The target is a DUF5615 domain-containing protein from Halobacteria, or possibly one domain of it. Its binding site spans helices, strands and loops, mixing nonpolar side chains with acidic ones and exposed backbone.

Target sequence: MRILCDQNVPAKYVAAFRDADGVTVATVEDELEHDTADAEIAAHAERNQWVVFTNDEDFFVAGGNHGLLLFDQIEDPQPGDIVQAAQQINEVYANPSEIVESIPGNWV

Starting minibinder, 85 residues: SIEEELKEAMRKFQGADPEDVIEALIEVLRLMEEYLKEDDLEEVIIILIRRLYKAARVHVERNGYYDPEVLELMARIEALLEAKQ

Predicted complex (target, then binder):
């Protein structure tokens, strides 16, 4: 699973994805310019088959046909639960571009 | 807004306890159908409903939520989405 973390994603989640089996992770900061609009991020994710990981629900309608993993920053979920949820979702969805999930949710 | 209402209903379904999950699923599916019947629905809302519906279908298939009303709603939503292409 190829996960692109939005600019506001806490470092603990990026680090957890880097350590996870079967996960390739990048950040928007590494892939694109720091002032890149959400629509351009979404187009990049579609072209490169990234699943976007973010707390920003604006990505539902940012454009582009890409997968979406949402987390609730107020709930401050455990990084292990985020990774486990992502790994289980990867087993269920045949096409990563169709992923739309709030994690960890009921996946853990 | 329509967008916020759909997102909230979907989040309620995805986070629902086992005793509430079928009712929450029916609620989000009814909301999708209601909006898809509108003649002048914005393209951005149709795109949102397509994304949310595909995810709901994955949950139905994964968990076996084959309630008769759920299946009827899904069939009608699929027909409405096809008509919007």
């Amino acid at each position: 699973m190829r996960i692109l973390c939005d600019q506001n994603v806490p470092a603990k989640y990026v680090a957890a994805f880097r350590d996870a089996d079967g996960v390739t992770v990048a950040t928007v900061e590494d892939e694109l310019e720091h002032d890149t609009a959400d629509a351009e991020i979404a187009a990049h994710a579609e072209r490169n088959q990234w699943v976007v990981f973010t707390n920003d629900e604006d990505f539902f309608v940012a454009g582009g046909n890409h997968g979406l993993l949402l987390f609730d920053q107020i709930e401050d979920p455990q990084p292990g639960d985020i990774v486990q949820a992502a790994q289980q979702i990867n087993e269920v969805y045949a096409n990563p571009s169709e992923i739309v999930e709030s994690i960890p949710g009921n996946w853990v | 807004s329509i967008e916020e209402e759909l997102k909230e209903a979907m989040r309620k379904f995805q986070g629902a306890d086992p005793e509430d999950v079928i009712e929450a699923l029916i609620e989000v599916l009814r909301l999708m159908e209601e909006y898809l019947k509108e003649d002048d629905l914005e393209e951005v809302i149709i795109i949102l409903i397509r994304r949310l519906y595909k995810a709901a279908r994955v949950h139905v298939e994964r968990n076996g939520y084959y309630d008769p009303e759920v299946l009827e709603l899904m069939a009608r939503i699929e027909a409405l989405l096809e008509a919007k292409q």

Nothing here is measured in a lab: the structures are computed, and each effect is judged from the modelled interface.

At the start, binder helix 1 brings K7 and R11 to target E57, and Q14 to the backbone of target V100 and N106. Along binder helix 3, V44 meets target V61, L48 and L52 rest against target F60, and R51 hydrogen-bonds to the target's backbone. Further along, binder A55, V58, H59 and R62 cover target V92, Y93, V100, E101 and W107.

Each variant is compared with the reference, the best design so far, beginning with this one. Residues belong to the binder unless marked as the target's.

## Variant 1: L48->I

Does L48->I make the binder stick better to the target?

Prediction: Yes, modelled binding improves. Both isomers lie against target F60 from helix 3, but isoleucine branches closer to the backbone. K54 gains a salt bridge to target E98, while R51 trades backbone hydrogen bonds at target F59 and F60 for one at target G64. The benefit may come from this resettling of neighbours. I48 is carried forward.

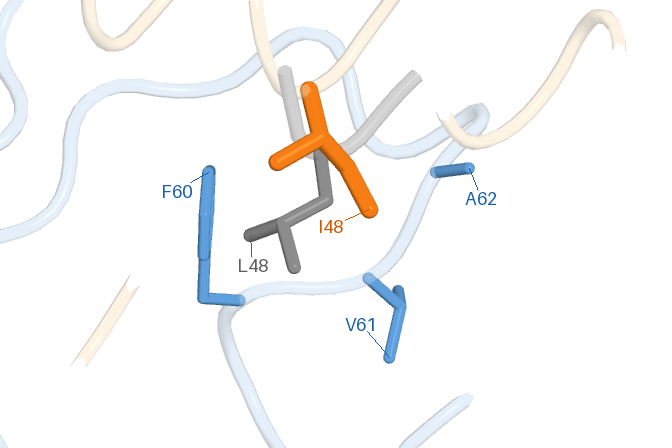
L48->I beside target F60, V61 and A62, with the old side chain gray, the new one orange and target residues blue. Dashes in these pictures mark polar contacts in a single prediction; a bond that most other predictions lack is treated as absent in the text.

## Variant 2: L52->I

Is L52->I an upgrade?

Prediction: No, a downgrade. One turn along helix 3, the same swap preserves contact with target F60, but the binder shifts. I48 leaves that ring, and H59 loses its hydrogen bond to target E101. The branched shape may fit here only at a cost to other contacts. L52 stays.

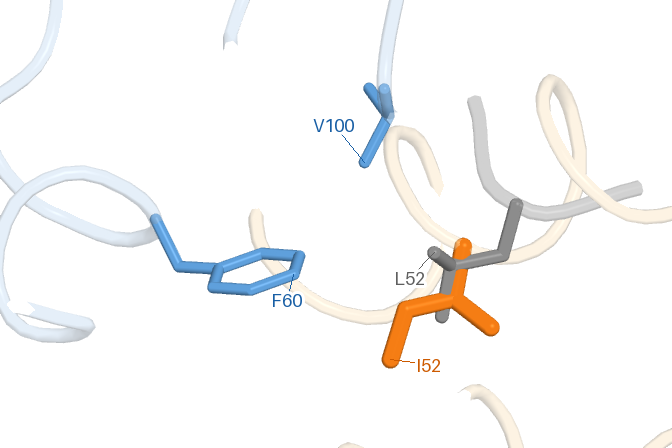
L52->I with target F60 and V100.

## Variant 3: V58->E

Is binding lost with V58->E?

Prediction: Yes, computed binding declines sharply. V58, in helix 3, sits against target Y93, whereas the variant has no reliable placement on the target. A charged carboxylate probably suits this aromatic surface poorly, since it must give up water to fit. V58 stays.

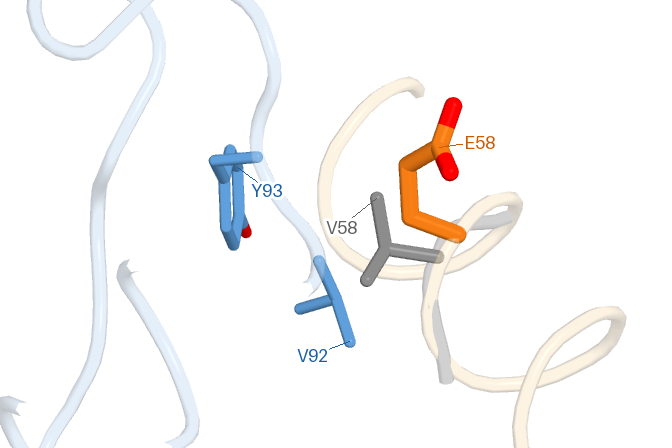
V58->E near target V92 and Y93, with the variant overlaid on the reference pose.

## Variant 4: V44->N and R51->K

A quick check on V44->N with R51->K: gain, loss, or wash?

Prediction: A large loss. In the reference's helix 3, V44 touches target A62, and R51 hydrogen-bonds to the backbone of target G64, H66 and S97. The variant's binding position is uncertain. Lysine lacks arginine's broad, flat array of hydrogen-bond donors, which could matter, but this pair alone cannot assign blame. The reference stands.

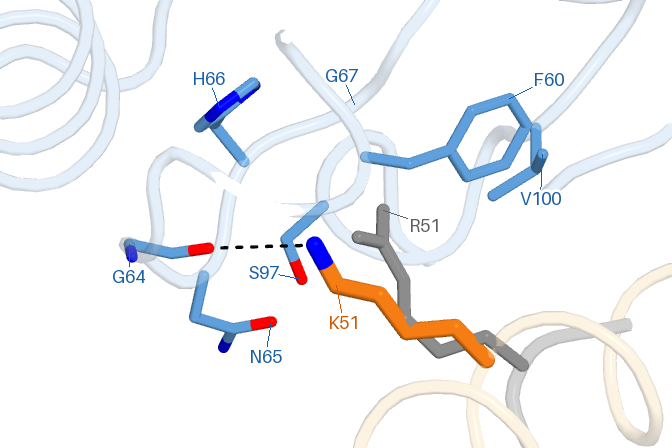
R51->K among target residues including F60, G64, H66, S97 and V100.

## Variant 5: A55->L

Would A55->L make the binder better?

Prediction: Probably not; it looks much worse. A55, in helix 3, only grazes target Y93, V100 and E101, which might suggest room to grow. Yet leucine yields no convincing complex. The gap may hold little more than a methyl group, so that a larger side chain pushes the helix away. A55 stays.

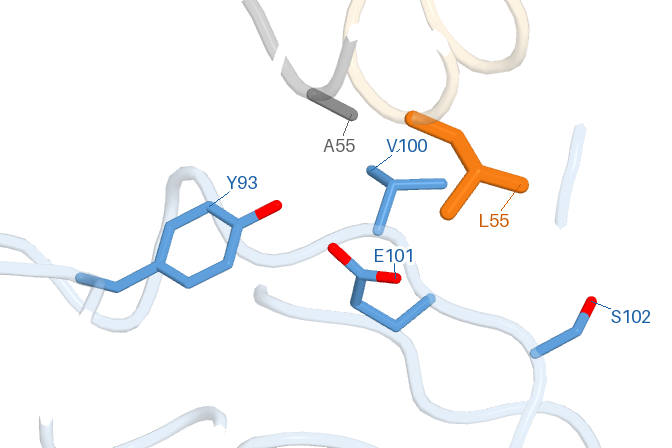
A55->L with target Y93, V100, E101 and S102.

## Variant 6: R62->P

Does the R62->P variant outperform the reference at binding?

Prediction: No, it is expected to underperform badly. R62, late in helix 3, hydrogen-bonds to target Q88 and leans on target W107. With proline, the binder cannot be placed with confidence. Proline removes the long side chain and tends to disrupt helices, and either effect could be responsible. R62 stays.

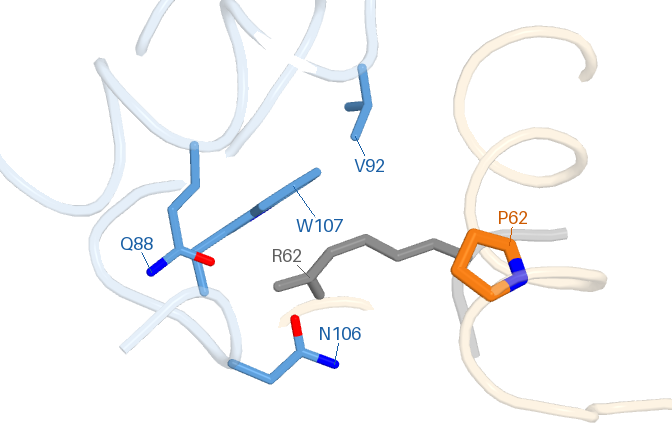
R62->P near target Q88, V92 and W107, with the variant overlaid on the reference pose.

## Variant 7: K54->Q

Does K54->Q help the binder hold on to the target?

Prediction: No, modelled binding gets worse. From helix 3, glutamine still touches target E98, but a neutral hydrogen bond replaces lysine's salt bridge. I48 also loses contact with target F60. Positive charge appears useful opposite this glutamate, and K54 stays.

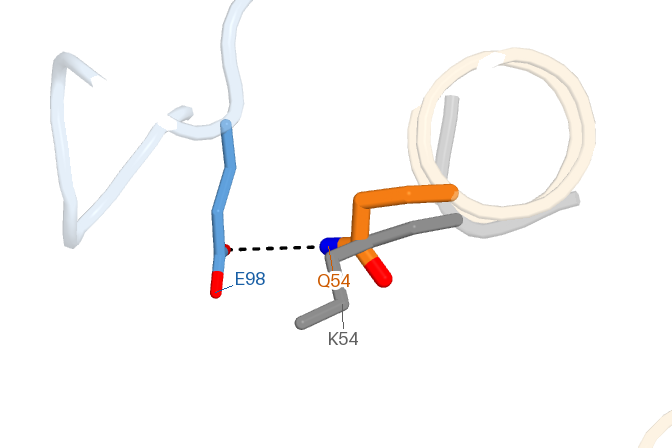
K54->Q opposite target E98.

## Variant 8: R62->E

Is R62->E an upgrade?

Prediction: No, a steep downgrade. Arginine's contacts with target Q88 and W107 give way to an unresolved binding position. Glutamate is comfortable in helices, so helix disruption alone is unlikely to explain both substitutions here. Arginine's reach, charge or flat end group probably matters in itself. R62 stays.

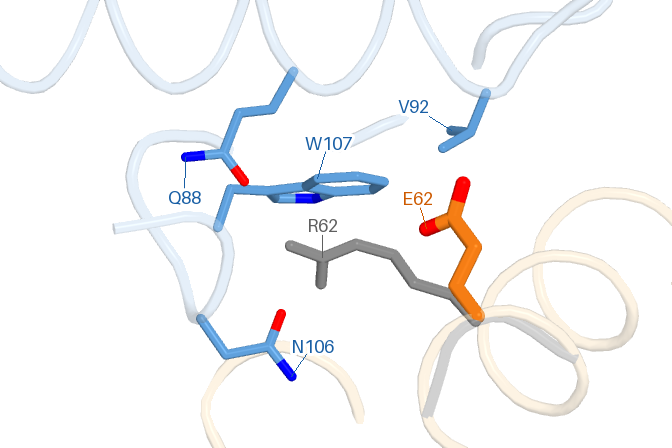
R62->E near target Q88, V92 and W107, with the variant superimposed on the reference pose.

## Variant 9: I48->P

Is binding lost with I48->P?

Prediction: Yes, computed binding declines. Proline still reaches target F60, as isoleucine does, but R51 loses its hydrogen bond to the backbone of target G64. Lacking a backbone NH, proline may distort helix 3 enough to disturb that neighbour. I48 stays.

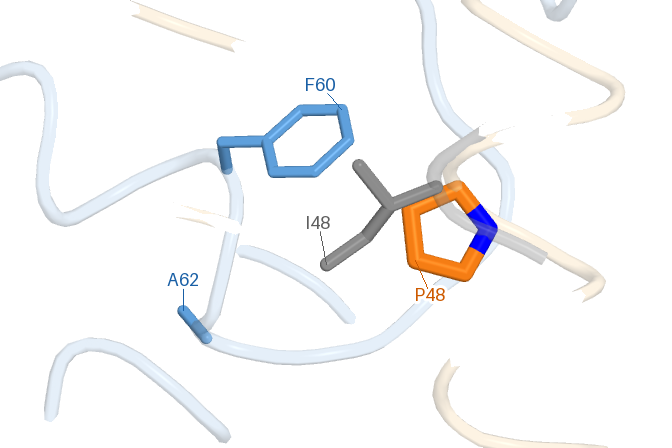
I48->P with target F60 and A62.

## Variant 10: V44->N

V44->N on its own: gain, loss, or wash?

Prediction: Gain. Early in helix 3, asparagine meets target V61 where valine meets target A62. K7 gains a salt bridge to target E57 and G15 a backbone hydrogen bond to target N106, although I48 leaves target F60. A polar residue here may let the binder settle more favorably. N44 is carried forward.

Since this change helps the same reference on its own, R51->K is the likely cause of the loss in variant 4.

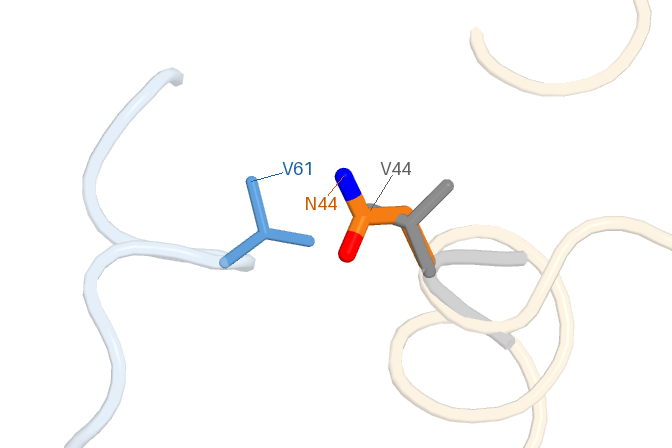
V44->N beside target V61, with the earlier binder overlaid on the new pose.

## Variant 11: M10->F

Would M10->F improve the binder?

Prediction: Probably not; it looks far worse. M10, in helix 1, makes no consistent contact with the target, yet phenylalanine leaves the binder without a dependable placement. The contacts do not explain this result. The reference is unchanged.

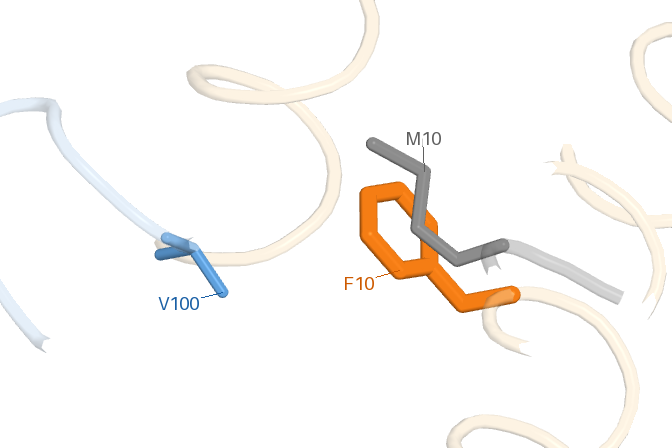
M10->F near target V100.

## Variant 12: R51->P

Does the R51->P variant bind better than the reference?

Prediction: No, it is expected to fall far short. R51 lies against target F60 and hydrogen-bonds to the backbone of target F59, F60 and H66. No credible complex emerges with proline, which cannot donate these bonds and may kink helix 3. Together with variant 4, this suggests that arginine is an anchor. R51 stays.

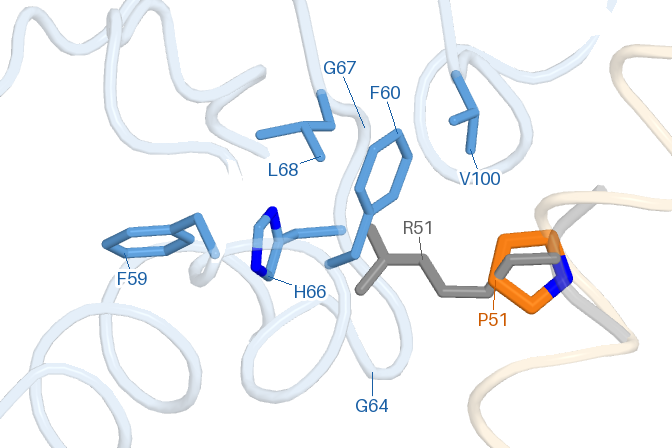
R51->P among target residues including F59, F60, G64 and H66.

## Variant 13: V21->Q

Does V21->Q make the binder stick better?

Prediction: No, modelled binding weakens. Neither side chain at this helix 2 position keeps contact with the target. New contacts appear elsewhere, including I48 against target F60, so the interface offers no clear explanation. Glutamine might disturb the binder's own packing. V21 stays.

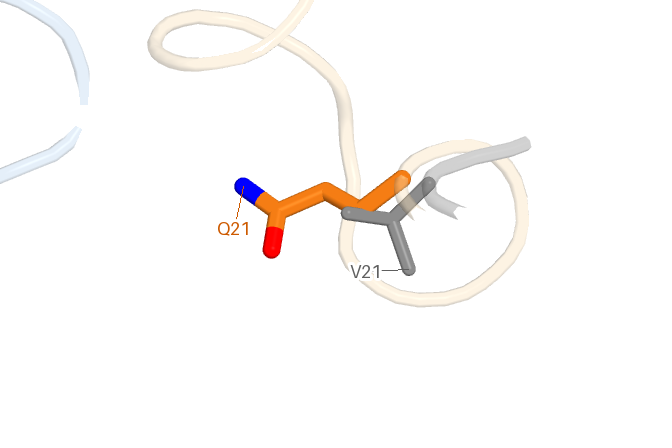
V21->Q, with no target residue close enough to draw.

## Variant 14: H59->F

Is H59->F an upgrade?

Prediction: No, a major downgrade. H59, in helix 3, hydrogen-bonds to target E101 and rests on target W107. The variant finds no well-defined position. Phenylalanine keeps a ring but is larger and lacks histidine's nitrogens, so it may leave the target's carboxylate without a partner. H59 stays.

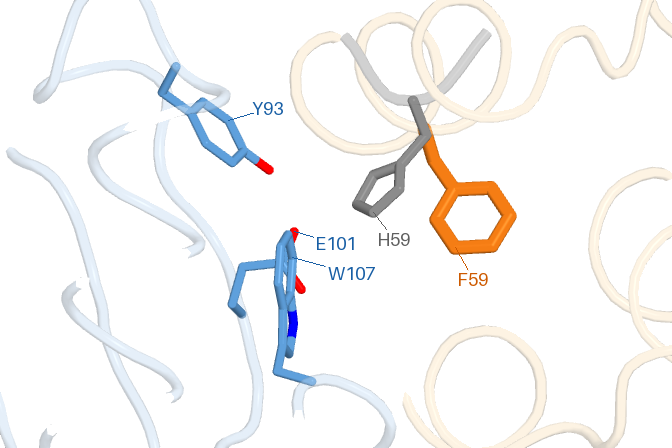
H59->F with target Y93, E101 and W107.

## Variant 15: A55->D

Does binding suffer with A55->D?

Prediction: Yes, computed binding falls steeply. In the current reference, A55 nestles against target Y93 and V100, while aspartate gives no trustworthy arrangement. It would put a negative charge on a nonpolar patch near target E98 and E101. Alongside the leucine result, this suggests the side chain must be both small and uncharged. A55 stays.

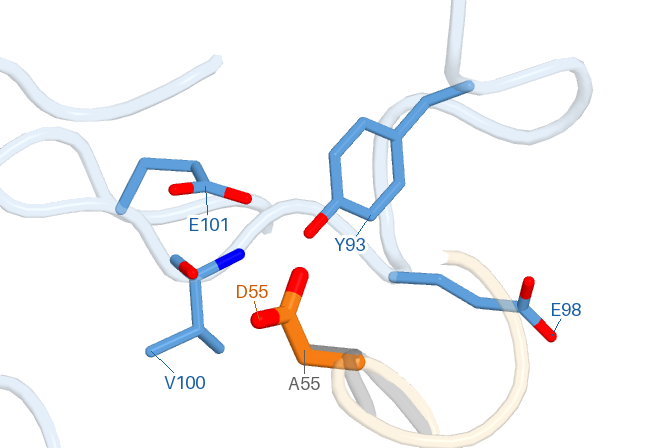
A55->D near target Y93, E98, V100 and E101, with the variant overlaid on the reference pose.

## Variant 16: K54->Y

A quick check on K54->Y: gain, loss, or wash?

Prediction: A heavy loss. Lysine lies along target E98, which tyrosine only brushes. N44 and I48 both lose target V61, and G15 loses its bond to target N106. Both neutral replacements do worse than lysine, suggesting that a flexible, positive side chain suits this spot. K54 stays.

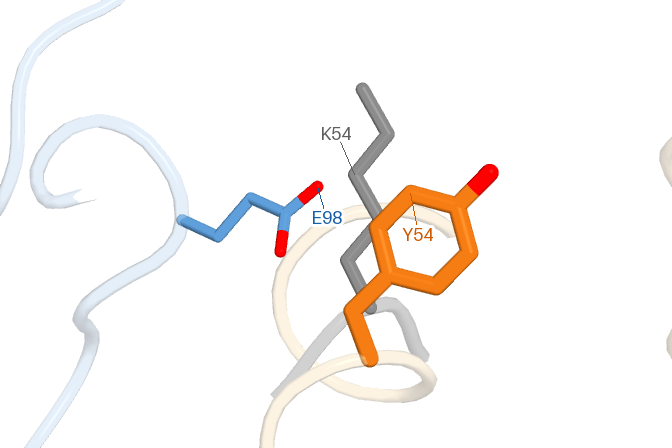
K54->Y opposite target E98.

## Variant 17: E4->Y

Would E4->Y make the binder better?

Prediction: Probably, yes. Near the start of helix 1, neither glutamate nor tyrosine holds a contact with the target, though I48 regains target F60. Removing a negative charge may help near an acidic site, but the contacts do not establish a cause. Y4 is carried forward.

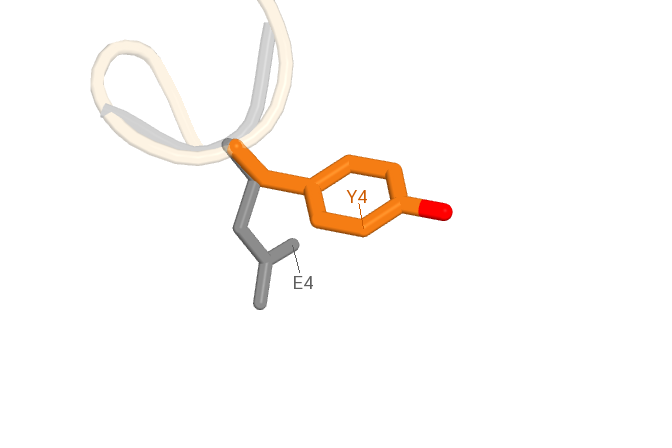
E4->Y, with no target residue near enough to show.

## Variant 18: M10->F and N63->F

Does the variant with M10->F and N63->F outperform the reference at binding?

Prediction: Yes, it is expected to outperform. Neither original residue engages the target consistently. F10 in helix 1 now skims target V100, and F63 in helix 3 sits against target V92, while R51 loses its bond to the backbone of target F59.

Added nonpolar contact from F63 is a plausible benefit, especially given variant 11. However, that variant lacks Y4, and N63->F is never tried alone, so the credit belongs to the pair. Both changes are carried forward.

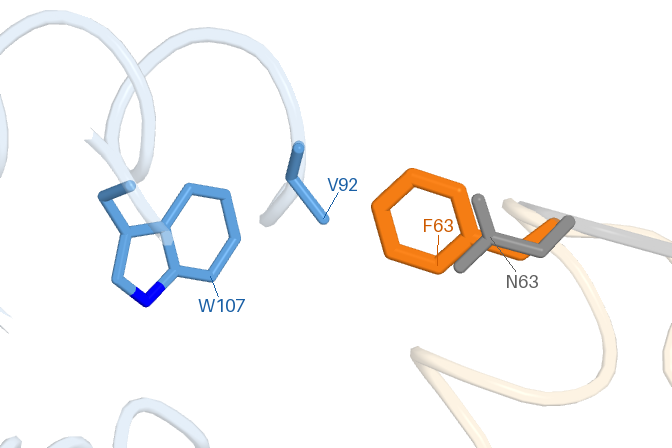
N63->F with target V92 and W107.

## Variant 19: L52->A

Does L52->A give the binder a better grip on the target?

Prediction: No, modelled binding stays roughly where it is. Alanine still touches target F60 as the binder shifts. E3 and K7 pick up target V61 while N44 loses it, and G15 and R51 each give up a hydrogen bond. These exchanges may cancel out. Since isoleucine does worse here, in an earlier reference, shape may matter more than size. L52 stays.

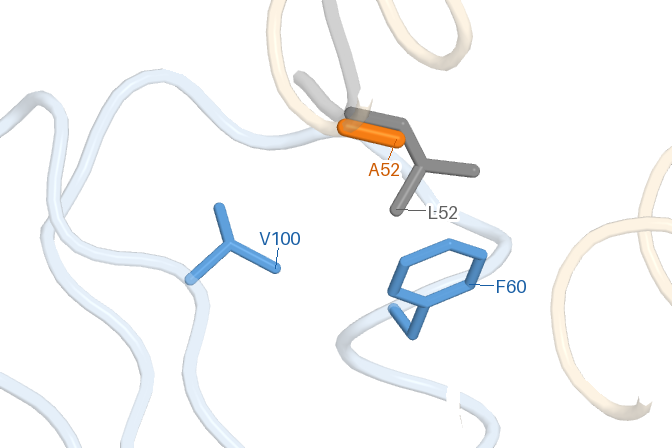
L52->A with target F60 and V100.

## The resulting design

The best design is variant 18, which carries E4->Y, M10->F, V44->N, L48->I and N63->F. It is predicted to bind far better than the start, and its interface is modelled with confidence.

Final sequence: SIEYELKEAFRKFQGADPEDVIEALIEVLRLMEEYLKEDDLEENIIIIIRRLYKAARVHVERFGYYDPEVLELMARIEALLEAKQ

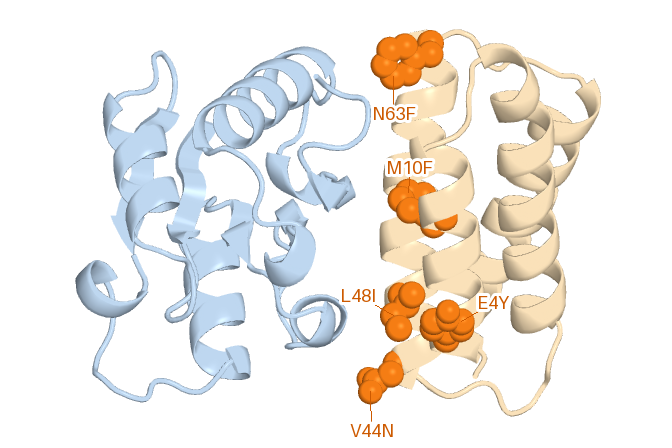
The whole final complex, with the target pale blue, the binder pale orange and side chains that differ from the start as orange spheres.

## What this target wants

The predictions favor an interface carried mainly by helix 3. At one end, N44, I47 and I48 gather around target V61, and L52 meets target F60. Asparagine is preferred to valine at 44 and isoleucine to leucine at 48, while 52 accepts leucine or alanine. Further along, the favored residues are a tiny A55 against target Y93 and V100, and a nonpolar V58 against target V92 and Y93.

The polar positions appear demanding: arginine at 51 to bond with the target's backbone, lysine at 54 facing target E98, histidine at 59 to bond with target E101, and arginine at 62 beside target V92. In the final model, R57 also pairs with target E98, K7 and R11 pair with target E57, and Q14 and G15 bond to target N106, though no variant tests these positions. Tyrosine at 4 is favored without direct contact, and phenylalanines at 10 and 63 are supported only as a pair.

The predictions argue against proline in helix 3, acidic residues at 55, 58 or 62, extra bulk at 55, isoleucine at 52 and glutamine at 21. They also disfavor giving up the charge of K54 or the hydrogen bonding of H59 for an aromatic replacement.